# A nanobody against a DUF952 domain-containing protein

The surface this nanobody covers is a patch of helix, strand and loop on a DUF952 domain-containing protein from Beutenbergiaceae. It mixes hydrophobic side chains with acidic residues and accessible backbone.

Target: MRGTVWHLALADDWALAQRLGAYAMSTRGARLADVGFVHASSADQVDGVANAFYADLASEGAVALEIDADVLAGEGIACVLEPGDPRDQTSQRFPHVYGEVPVEAVRRALPWRGTLTATLGG

Starting binder: QVQLVESGGGSVQAGGSLRLSCAASGSTLSKYAVGWFRQAPGKEREGVAALDWRGGSTYYADSVKGRFTVSLDNAKNTVYLQMNSLKPEDTALYYCAAGRAYNNLLSRPPAYIYWGQGTQVTVSA

Structure prediction before any mutation:
């Protein structure tokens, strides 16, 4: 994949990533090392992921990471559009990032404001 | 950008040995998981052997365990696949691949961003 992919991160996980230089969670509470990839979203998928997995968080407990997939490719990190349910090849496809996300690949880290539109507005 | 070039393929009788080489340029292979994959005519591509970049652990498909050995020569930036006790069912096009894979190193080809063009291995009965 090229261009932009999005990831919702817990604020604490993103803070740790900034100290270490790379982000290593797949989905909320699931480590990259256990899952094998960081689960990401296209812009039109972010709100659905937030509603499914982050609806219980207080305001700004999550951060939307804007990830440059071209930077990922330059670091040798594959970003591939794959079925969200591996048992169902017709399920909605999501970007899967096969490696840690370097902080240099994150263009913006925006406090989550309930929707991507609200988050981008500022 | 990493370029991978396989070599060492050929024809051999059953019971023989071959050593495949995967020479890399553009970056050091020690930064990556390196996998060997193969595809026989009419079959799915399958993982054969792999090296984990972080700990140097090796992984093998059950069908080749004990017969094949994967190794890395850092000085030559080259990964080898030593294939002993070859069987006709080992006949395939063999690919070298590199990426930042974390687990399931033999079963996740999409985790490998760089691929060689392949080298043919033919084992006659």
């Amino acid at each position: 994949m090229r261009g932009t992919v999005w990831h919702l991160a817990l604020a604490d996980d993103w803070a740790l990533a900034q100290r270490l230089g790379a982000y290593a969670m797949s989905t909320r509470g699931a480590r990259l090392a256990d899952v094998g990839f960081v689960h990401a979203s296209s812009a039109d998928q972010v709100d659905g992921v937030a509603n499914a997995f982050y609806a219980d968080l207080a305001s700004e407990g999550a951060v939307a990471l804007e990830i440059d997939a071209d930077v990922l490719a330059g670091e040798g990190i594959a970003c591939v559009l794959e079925p969200g349910d591996p048992r169902d090849q017709t399920s909605q496809r999501f970007p899967h990032v096969y490696g840690e996300v370097p902080v240099e690949a994150v263009r913006r880290a925006l406090p989550w404001r309930g929707t991507l539109t609200a988050t981008l507005g500022g | 950008q990493v370029q991978l070039v396989e070599s060492g393929g050929g024809s051999v009788q059953a019971g023989g040995s071959l050593r495949l080489s995967c020479a890399a340029s553009g970056s050091t292979l020690s930064k990556y998981a390196v996998g060997w994959f193969r595809q026989a005519p009419g079959k799915e591509r399958e993982g054969v052997a792999a090296l984990d970049w972080r700990g140097g652990s090796t992984y093998y498909a059950d069908s080749v365990k004990g017969r094949f050995t994967v190794s890395l020569d850092n000085a030559k930036n080259t990964v080898y696949l030593q294939m002993n006790s070859l069987k006709p069912e080992d006949t395939a096009l063999y690919y070298c691949a590199a990426g930042r894979a974390y687990n399931n190193l033999l079963s996740r080809p999409p985790a490998y961003i760089y691929w060689g063009q392949g080298t043919q291995v033919t084992v006659s009965a």

All structures and outcomes here are computed rather than measured, with each effect judged by comparing predicted interfaces. Numbering is sequential along each chain and follows no antibody scheme. Each round makes substitutions in the best design so far, the incumbent, and is compared with it.

## The CDR3 loop at the interface

Round 1. Are R100N, Y102V and A111V together likely to hurt the interaction with the target?

Prediction: Yes, badly. In the starting binder's third hypervariable loop, CDR3, Arg100 lies against target Ile77 and Ala111 against target Tyr98. Binder Tyr102 covers target Leu32, Ala33, Gly99 and Glu100, and hydrogen bonds to that glutamate. The variant has no reliable placement on the target, and no single substitution can be blamed.

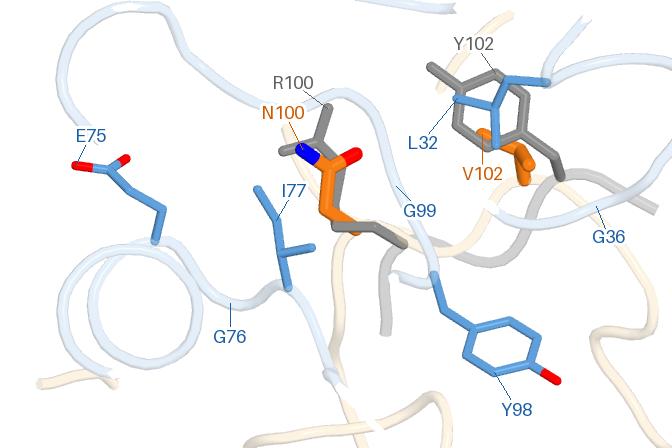
R100N and Y102V near target Leu32, Ile77 and Tyr98, with old side chains gray, new ones orange and target residues blue. Here and below, any dashes link polar atoms that lie close in one sampled model; a bond that most other predictions lack is treated as absent in the text.

Round 2. Does the variant with Y32P, Y102G and N103Y hold on to the target more tightly?

Prediction: Seemingly not; its modelled grip loosens sharply. Binder Tyr32, in CDR1, only grazes target Glu75 and Gly76, while Asn103 hydrogen bonds to the backbone of target Ala33 and Asp34. Glycine removes the Tyr102 ring, and both glycine and proline can alter a loop's shape. Any of these changes could explain why no dependable complex emerges.

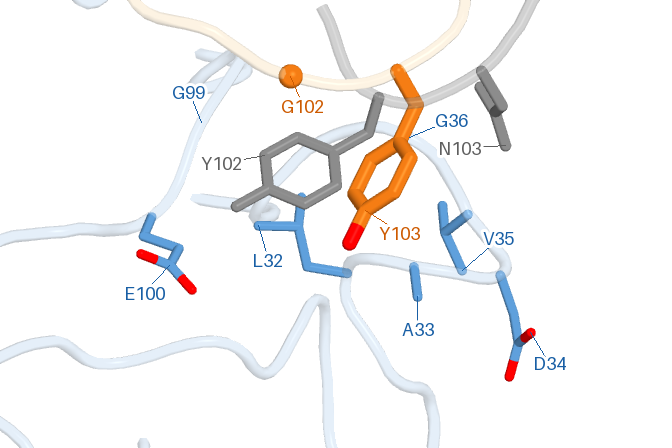
N103Y and Y102G beside target Leu32, Ala33, Asp34 and Glu100.

Round 3. What effect does P110R have on affinity for the target?

Prediction: Computed affinity drops steeply. Binder Pro110 rests on target Val80, and with arginine there the binding arrangement becomes uncertain. A long, charged side chain probably suits this small hydrophobic contact poorly.

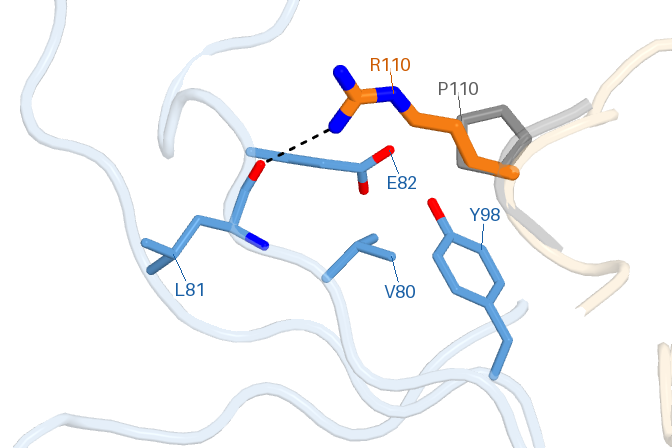
P110R near target Val80, Glu82 and Tyr98.

Round 4. Should I prioritize R100Y when choosing which binders to make?

Prediction: No, deprioritize it; expected binding falls a long way. Binder Arg100 leans on target Ile77, whereas the tyrosine variant cannot be placed with confidence. With target Glu75 nearby, the arginine's charge or flexibility may supply something a rigid, neutral ring cannot.

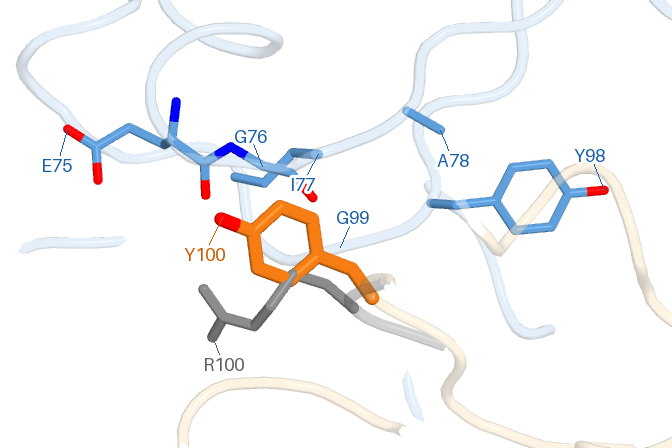
R100Y, laid onto the earlier design's pose, near target Glu75, Gly76 and Ile77.

Round 5. Could you tell me whether Y102I, N103R and A111M are likely to harm the interaction?

Prediction: Yes, they likely harm it severely. The binder gives up the ring lying on target Leu32, the amide bonded to the target backbone and the methyl group against target Tyr98. Longer side chains at 103 and 111 might crowd the interface, but there is no trustworthy structure to confirm it.

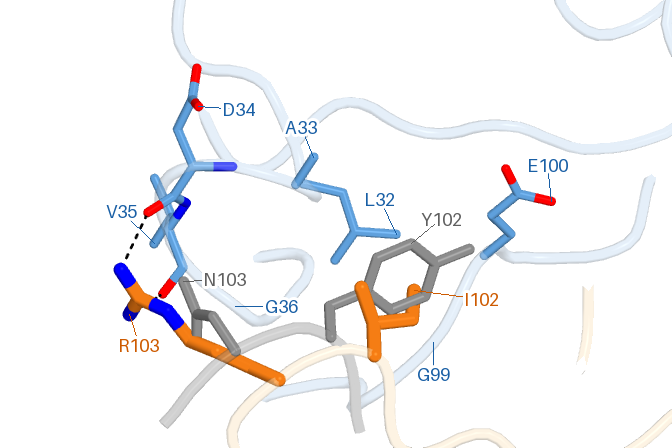
Y102I and N103R alongside target Leu32, Ala33, Asp34 and Glu100.

Round 6. Do N103H and R108M give the binder a tighter hold?

Prediction: Apparently not; the predicted hold is far weaker. Binder Arg108 hydrogen bonds to the backbone of target Val35 and touches Phe37, next to the stretch that binder Asn103 engages. Methionine's side chain cannot donate that bond, and histidine has a different geometry from asparagine. Either could account for the lack of a settled pose. The starting design remains the incumbent.

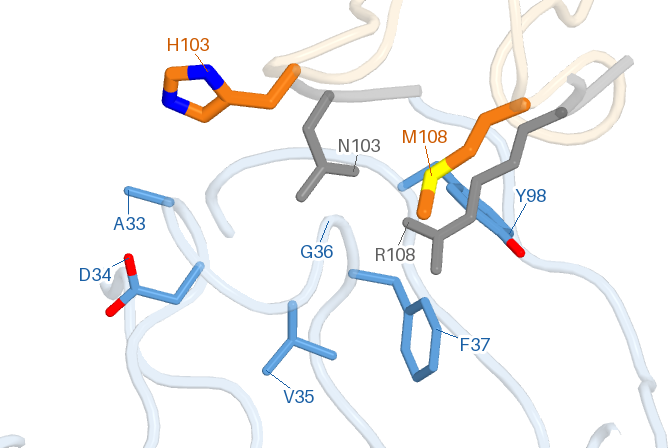
N103H and R108M near target Ala33, Asp34, Val35 and Phe37.

## The two flanks of CDR3

Round 7. How do P110V and I113A affect affinity?

Prediction: Modelled affinity increases, and both substitutions are carried forward. Binder Val110 keeps the proline's contact with target Val80 and also reaches Tyr98. Binder Ala113 retains target Gly76 but gives up the isoleucine's contacts with Ala73 and Ala78. Elsewhere, binder Arg108 now meets target Tyr98, and binder Tyr114 hydrogen bonds to the backbone of Gly76. The loop seems to seat itself better, though the credit belongs to the pair.

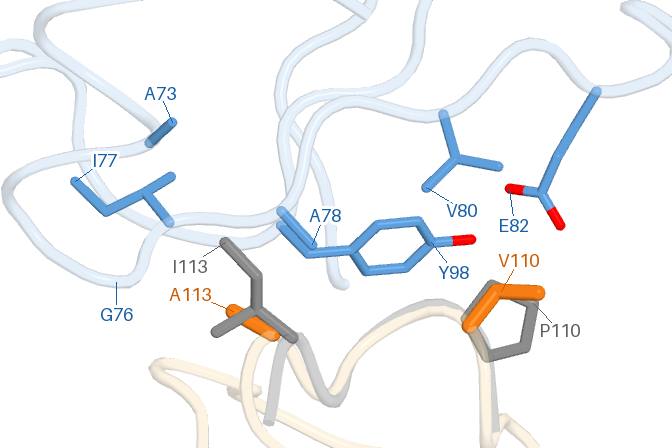
P110V and I113A with target Gly76, Ala78, Val80 and Tyr98.

Round 8. Does a binder with N103W and A113F deserve priority?

Prediction: No; predicted binding falls heavily. In the incumbent, Asn103 bonds to the backbone of target Asp34 and Ala113 sits against target Gly76. Large aromatic groups may not fit so near the target's main chain, although the variant's position is too uncertain to show a clash.

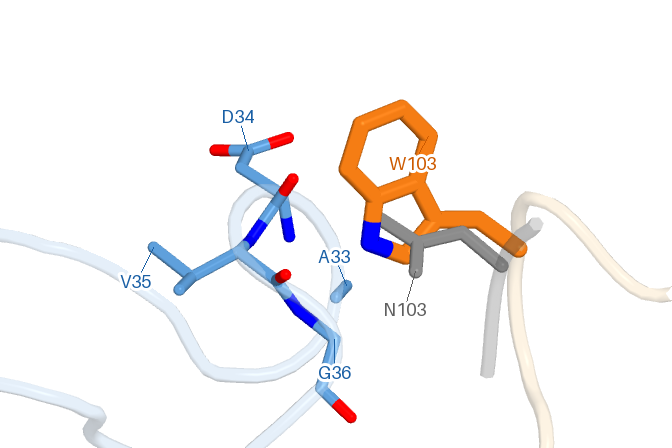
N103W, laid onto the earlier design's pose, beside target Ala33 through Gly36.

Round 9. Is the combination of A101L, Y102W and Y112D likely to hurt the interaction?

Prediction: Yes, very much. Binder Ala101 and Tyr112 only brush target Tyr98 and Ala78, respectively, while Tyr102 contacts target Leu32, Ala33 and Glu100, still with its hydrogen bond. No convincing complex forms after the change. Added bulk or a new negative charge near an acidic surface could be responsible.

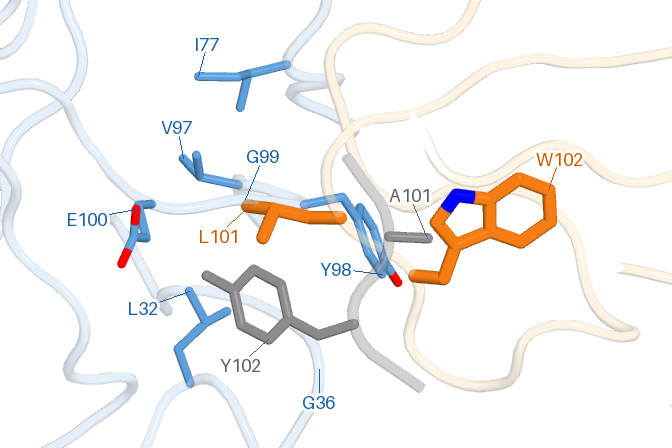
Y102W and A101L, laid onto the earlier design's pose, near target Leu32, Tyr98 and Glu100.

Round 10. Does the variant with G99N, R108Q and Y112M grip more firmly?

Prediction: Seemingly not; its computed grip is much looser. Binder Gly99 and Tyr112 make only glancing contacts, whereas Arg108 bonds to the backbone of target Val35 and lies against Phe37 and Tyr98. Losing the arginine is a plausible cause, as in round 6, but neither round isolates it or yields a reliable structure.

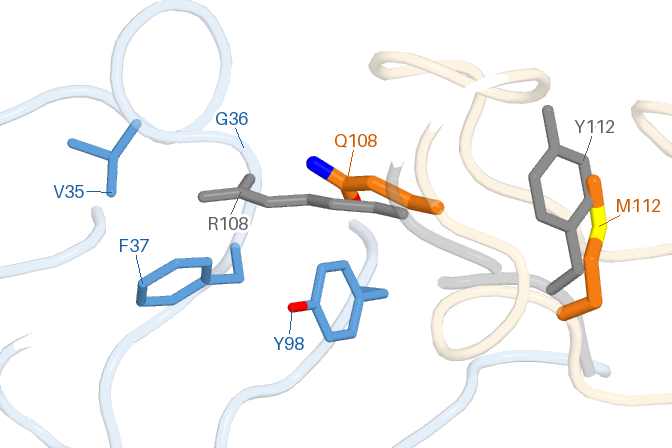
R108Q and Y112M with target Val35, Phe37 and Tyr98.

## The stretch facing target Leu32 to Gly36

Round 11. What does Y102V alone do to affinity?

Prediction: Expected affinity rises, and Val102 joins the incumbent. Valine keeps the contact with target Leu32 and adds Gly36, while the tyrosine's contacts with Ala33 and Glu100 disappear, hydrogen bond included. A compact hydrophobic group apparently fits well enough to outweigh that loss. This points suspicion in round 1 toward R100N or A111V, although the surrounding sequence has since changed.

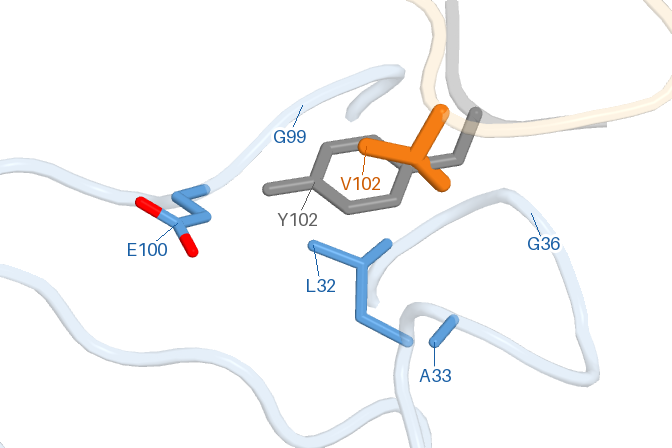
Y102V among target Leu32, Ala33, Gly36 and Glu100.

Round 12. Should I prioritize a binder carrying D52N, N104P and L105A?

Prediction: Yes; modelled binding improves, and all three are kept. None of the replaced residues has a steady contact with the target. Now binder Pro104 nestles against target Asp34, Val35 and Gly36, and Ala105 touches target Gly36 and Tyr98. Binder Asn52, in CDR2, still makes no lasting contact.

Binder Arg108 gains a salt bridge with target Glu82 and a hydrogen bond to Tyr98. In exchange, binder Asn103 loses its bonds to the target backbone, and Val102 leaves target Gly36. Proline's rigidity and alanine's small size may let the loop lie closer to the surface, but their separate contributions are unknown.

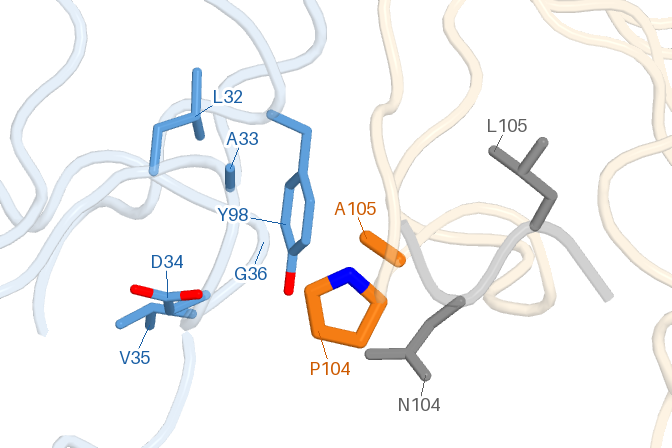
N104P and L105A with target Asp34, Val35, Gly36 and Tyr98.

## The side facing target Tyr98 and Gly76

Round 13. Would A111L be likely to hurt the interaction?

Prediction: Yes, greatly. Leucine touches target Tyr98 just as alanine does, but binder Arg100 loses the salt bridge and backbone hydrogen bond that it makes with target Glu75 in the incumbent. Binder Pro104 also parts from target Asp34. A new contact from Arg100 to target Gly76 and a hydrogen bond from binder Tyr114 to the backbone of target Gly74 do not compensate. The larger side chain probably shifts the loop, disturbing contacts well beyond its own.

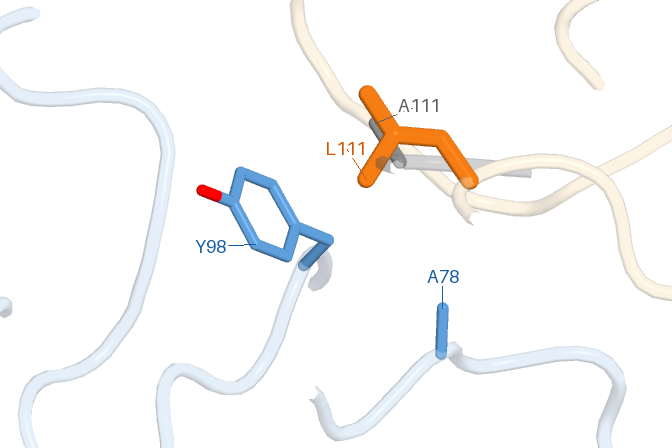
A111L near target Ala78 and Tyr98.

Round 14. Does the variant with V110I, A113V and Y114W hold on more tightly?

Prediction: Seemingly not; its predicted grip stays similar, and the incumbent is retained. Binder Val110 by now rests only on target Tyr98, and isoleucine adds Val80 and Glu82. Binder Val113 extends from target Gly76 to Ile77 and Ala78. Binder Trp114 stays on Gly76, which Arg100 now touches too. The contacts do not explain why this extra packing brings no gain.

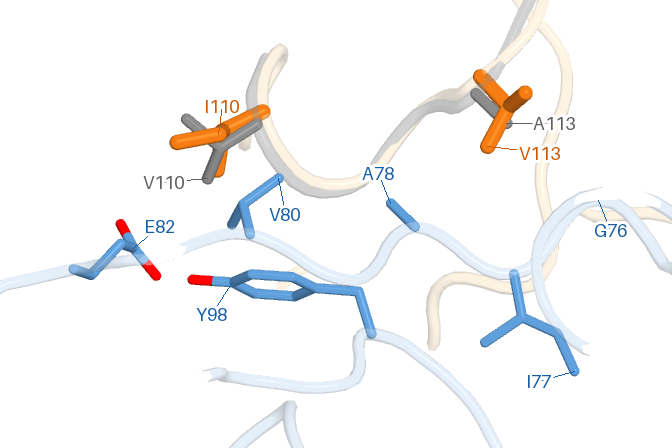
V110I and A113V with target Gly76, Ile77, Ala78, Val80, Glu82 and Tyr98.

Round 15. What is the effect of R100K, A101S and V110W on affinity?

Prediction: Computed affinity decreases sharply, so the incumbent stands. Lysine keeps the charge of binder Arg100 but may not reproduce its bonding to target Glu75. Serine puts a polar group where Ala101 skims target Tyr98, and tryptophan is far bulkier than the Val110 lying on that ring. The variant has no well-defined pose, and the cause remains open.

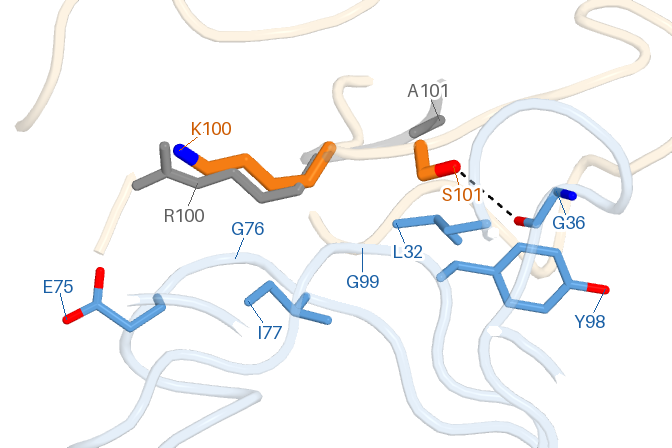
R100K and A101S near target Glu75, Ile77 and Tyr98.

## The whole interface

The best design is the one from round 12, carrying D52N, Y102V, N104P, L105A, P110V and I113A. Its interface is confidently predicted and ranks far above that of the starting binder.

Final binder: QVQLVESGGGSVQAGGSLRLSCAASGSTLSKYAVGWFRQAPGKEREGVAALNWRGGSTYYADSVKGRFTVSLDNAKNTVYLQMNSLKPEDTALYYCAAGRAVNPALSRPVAYAYWGQGTQVTVSA

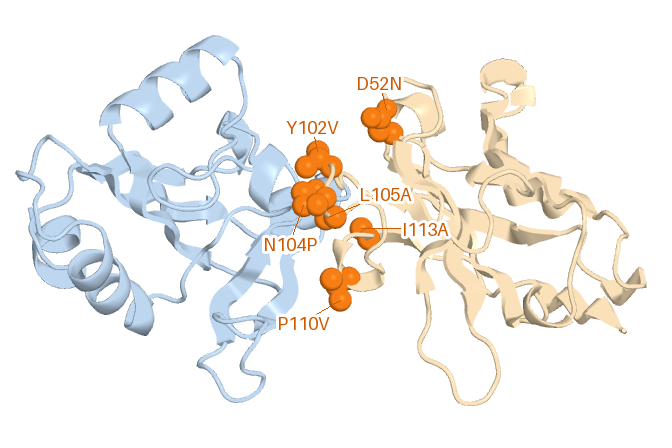
The whole final complex, with the target pale blue, the binder pale orange and side chains that differ from the start shown as orange spheres.

What does this target want from a binder?

The predictions favor a CDR3 with compact, nonpolar residues and arginines that reach the target's glutamates. Binder Arg100 pairs with target Glu75 and lies on Ile77, while Arg108 pairs with target Glu82 and hydrogen bonds to Tyr98. Binder Val102 and Pro104 cover the target's Leu32 to Gly36 stretch. Binder Ala105, Val110 and Ala111 gather around target Tyr98, and Ala113 and Tyr114 rest on target Gly76.

Somewhat larger hydrophobic residues at binder positions 110, 113 and 114 are tolerated together, without predicted benefit. The clearest things to avoid, each tested alone, are tyrosine at 100, arginine at 110 and leucine at 111. Every variant that replaces binder Ala101, Asn103, Arg108 or Tyr112 also fares much worse in the predictions, but always alongside other substitutions, so the case for keeping those residues is less certain.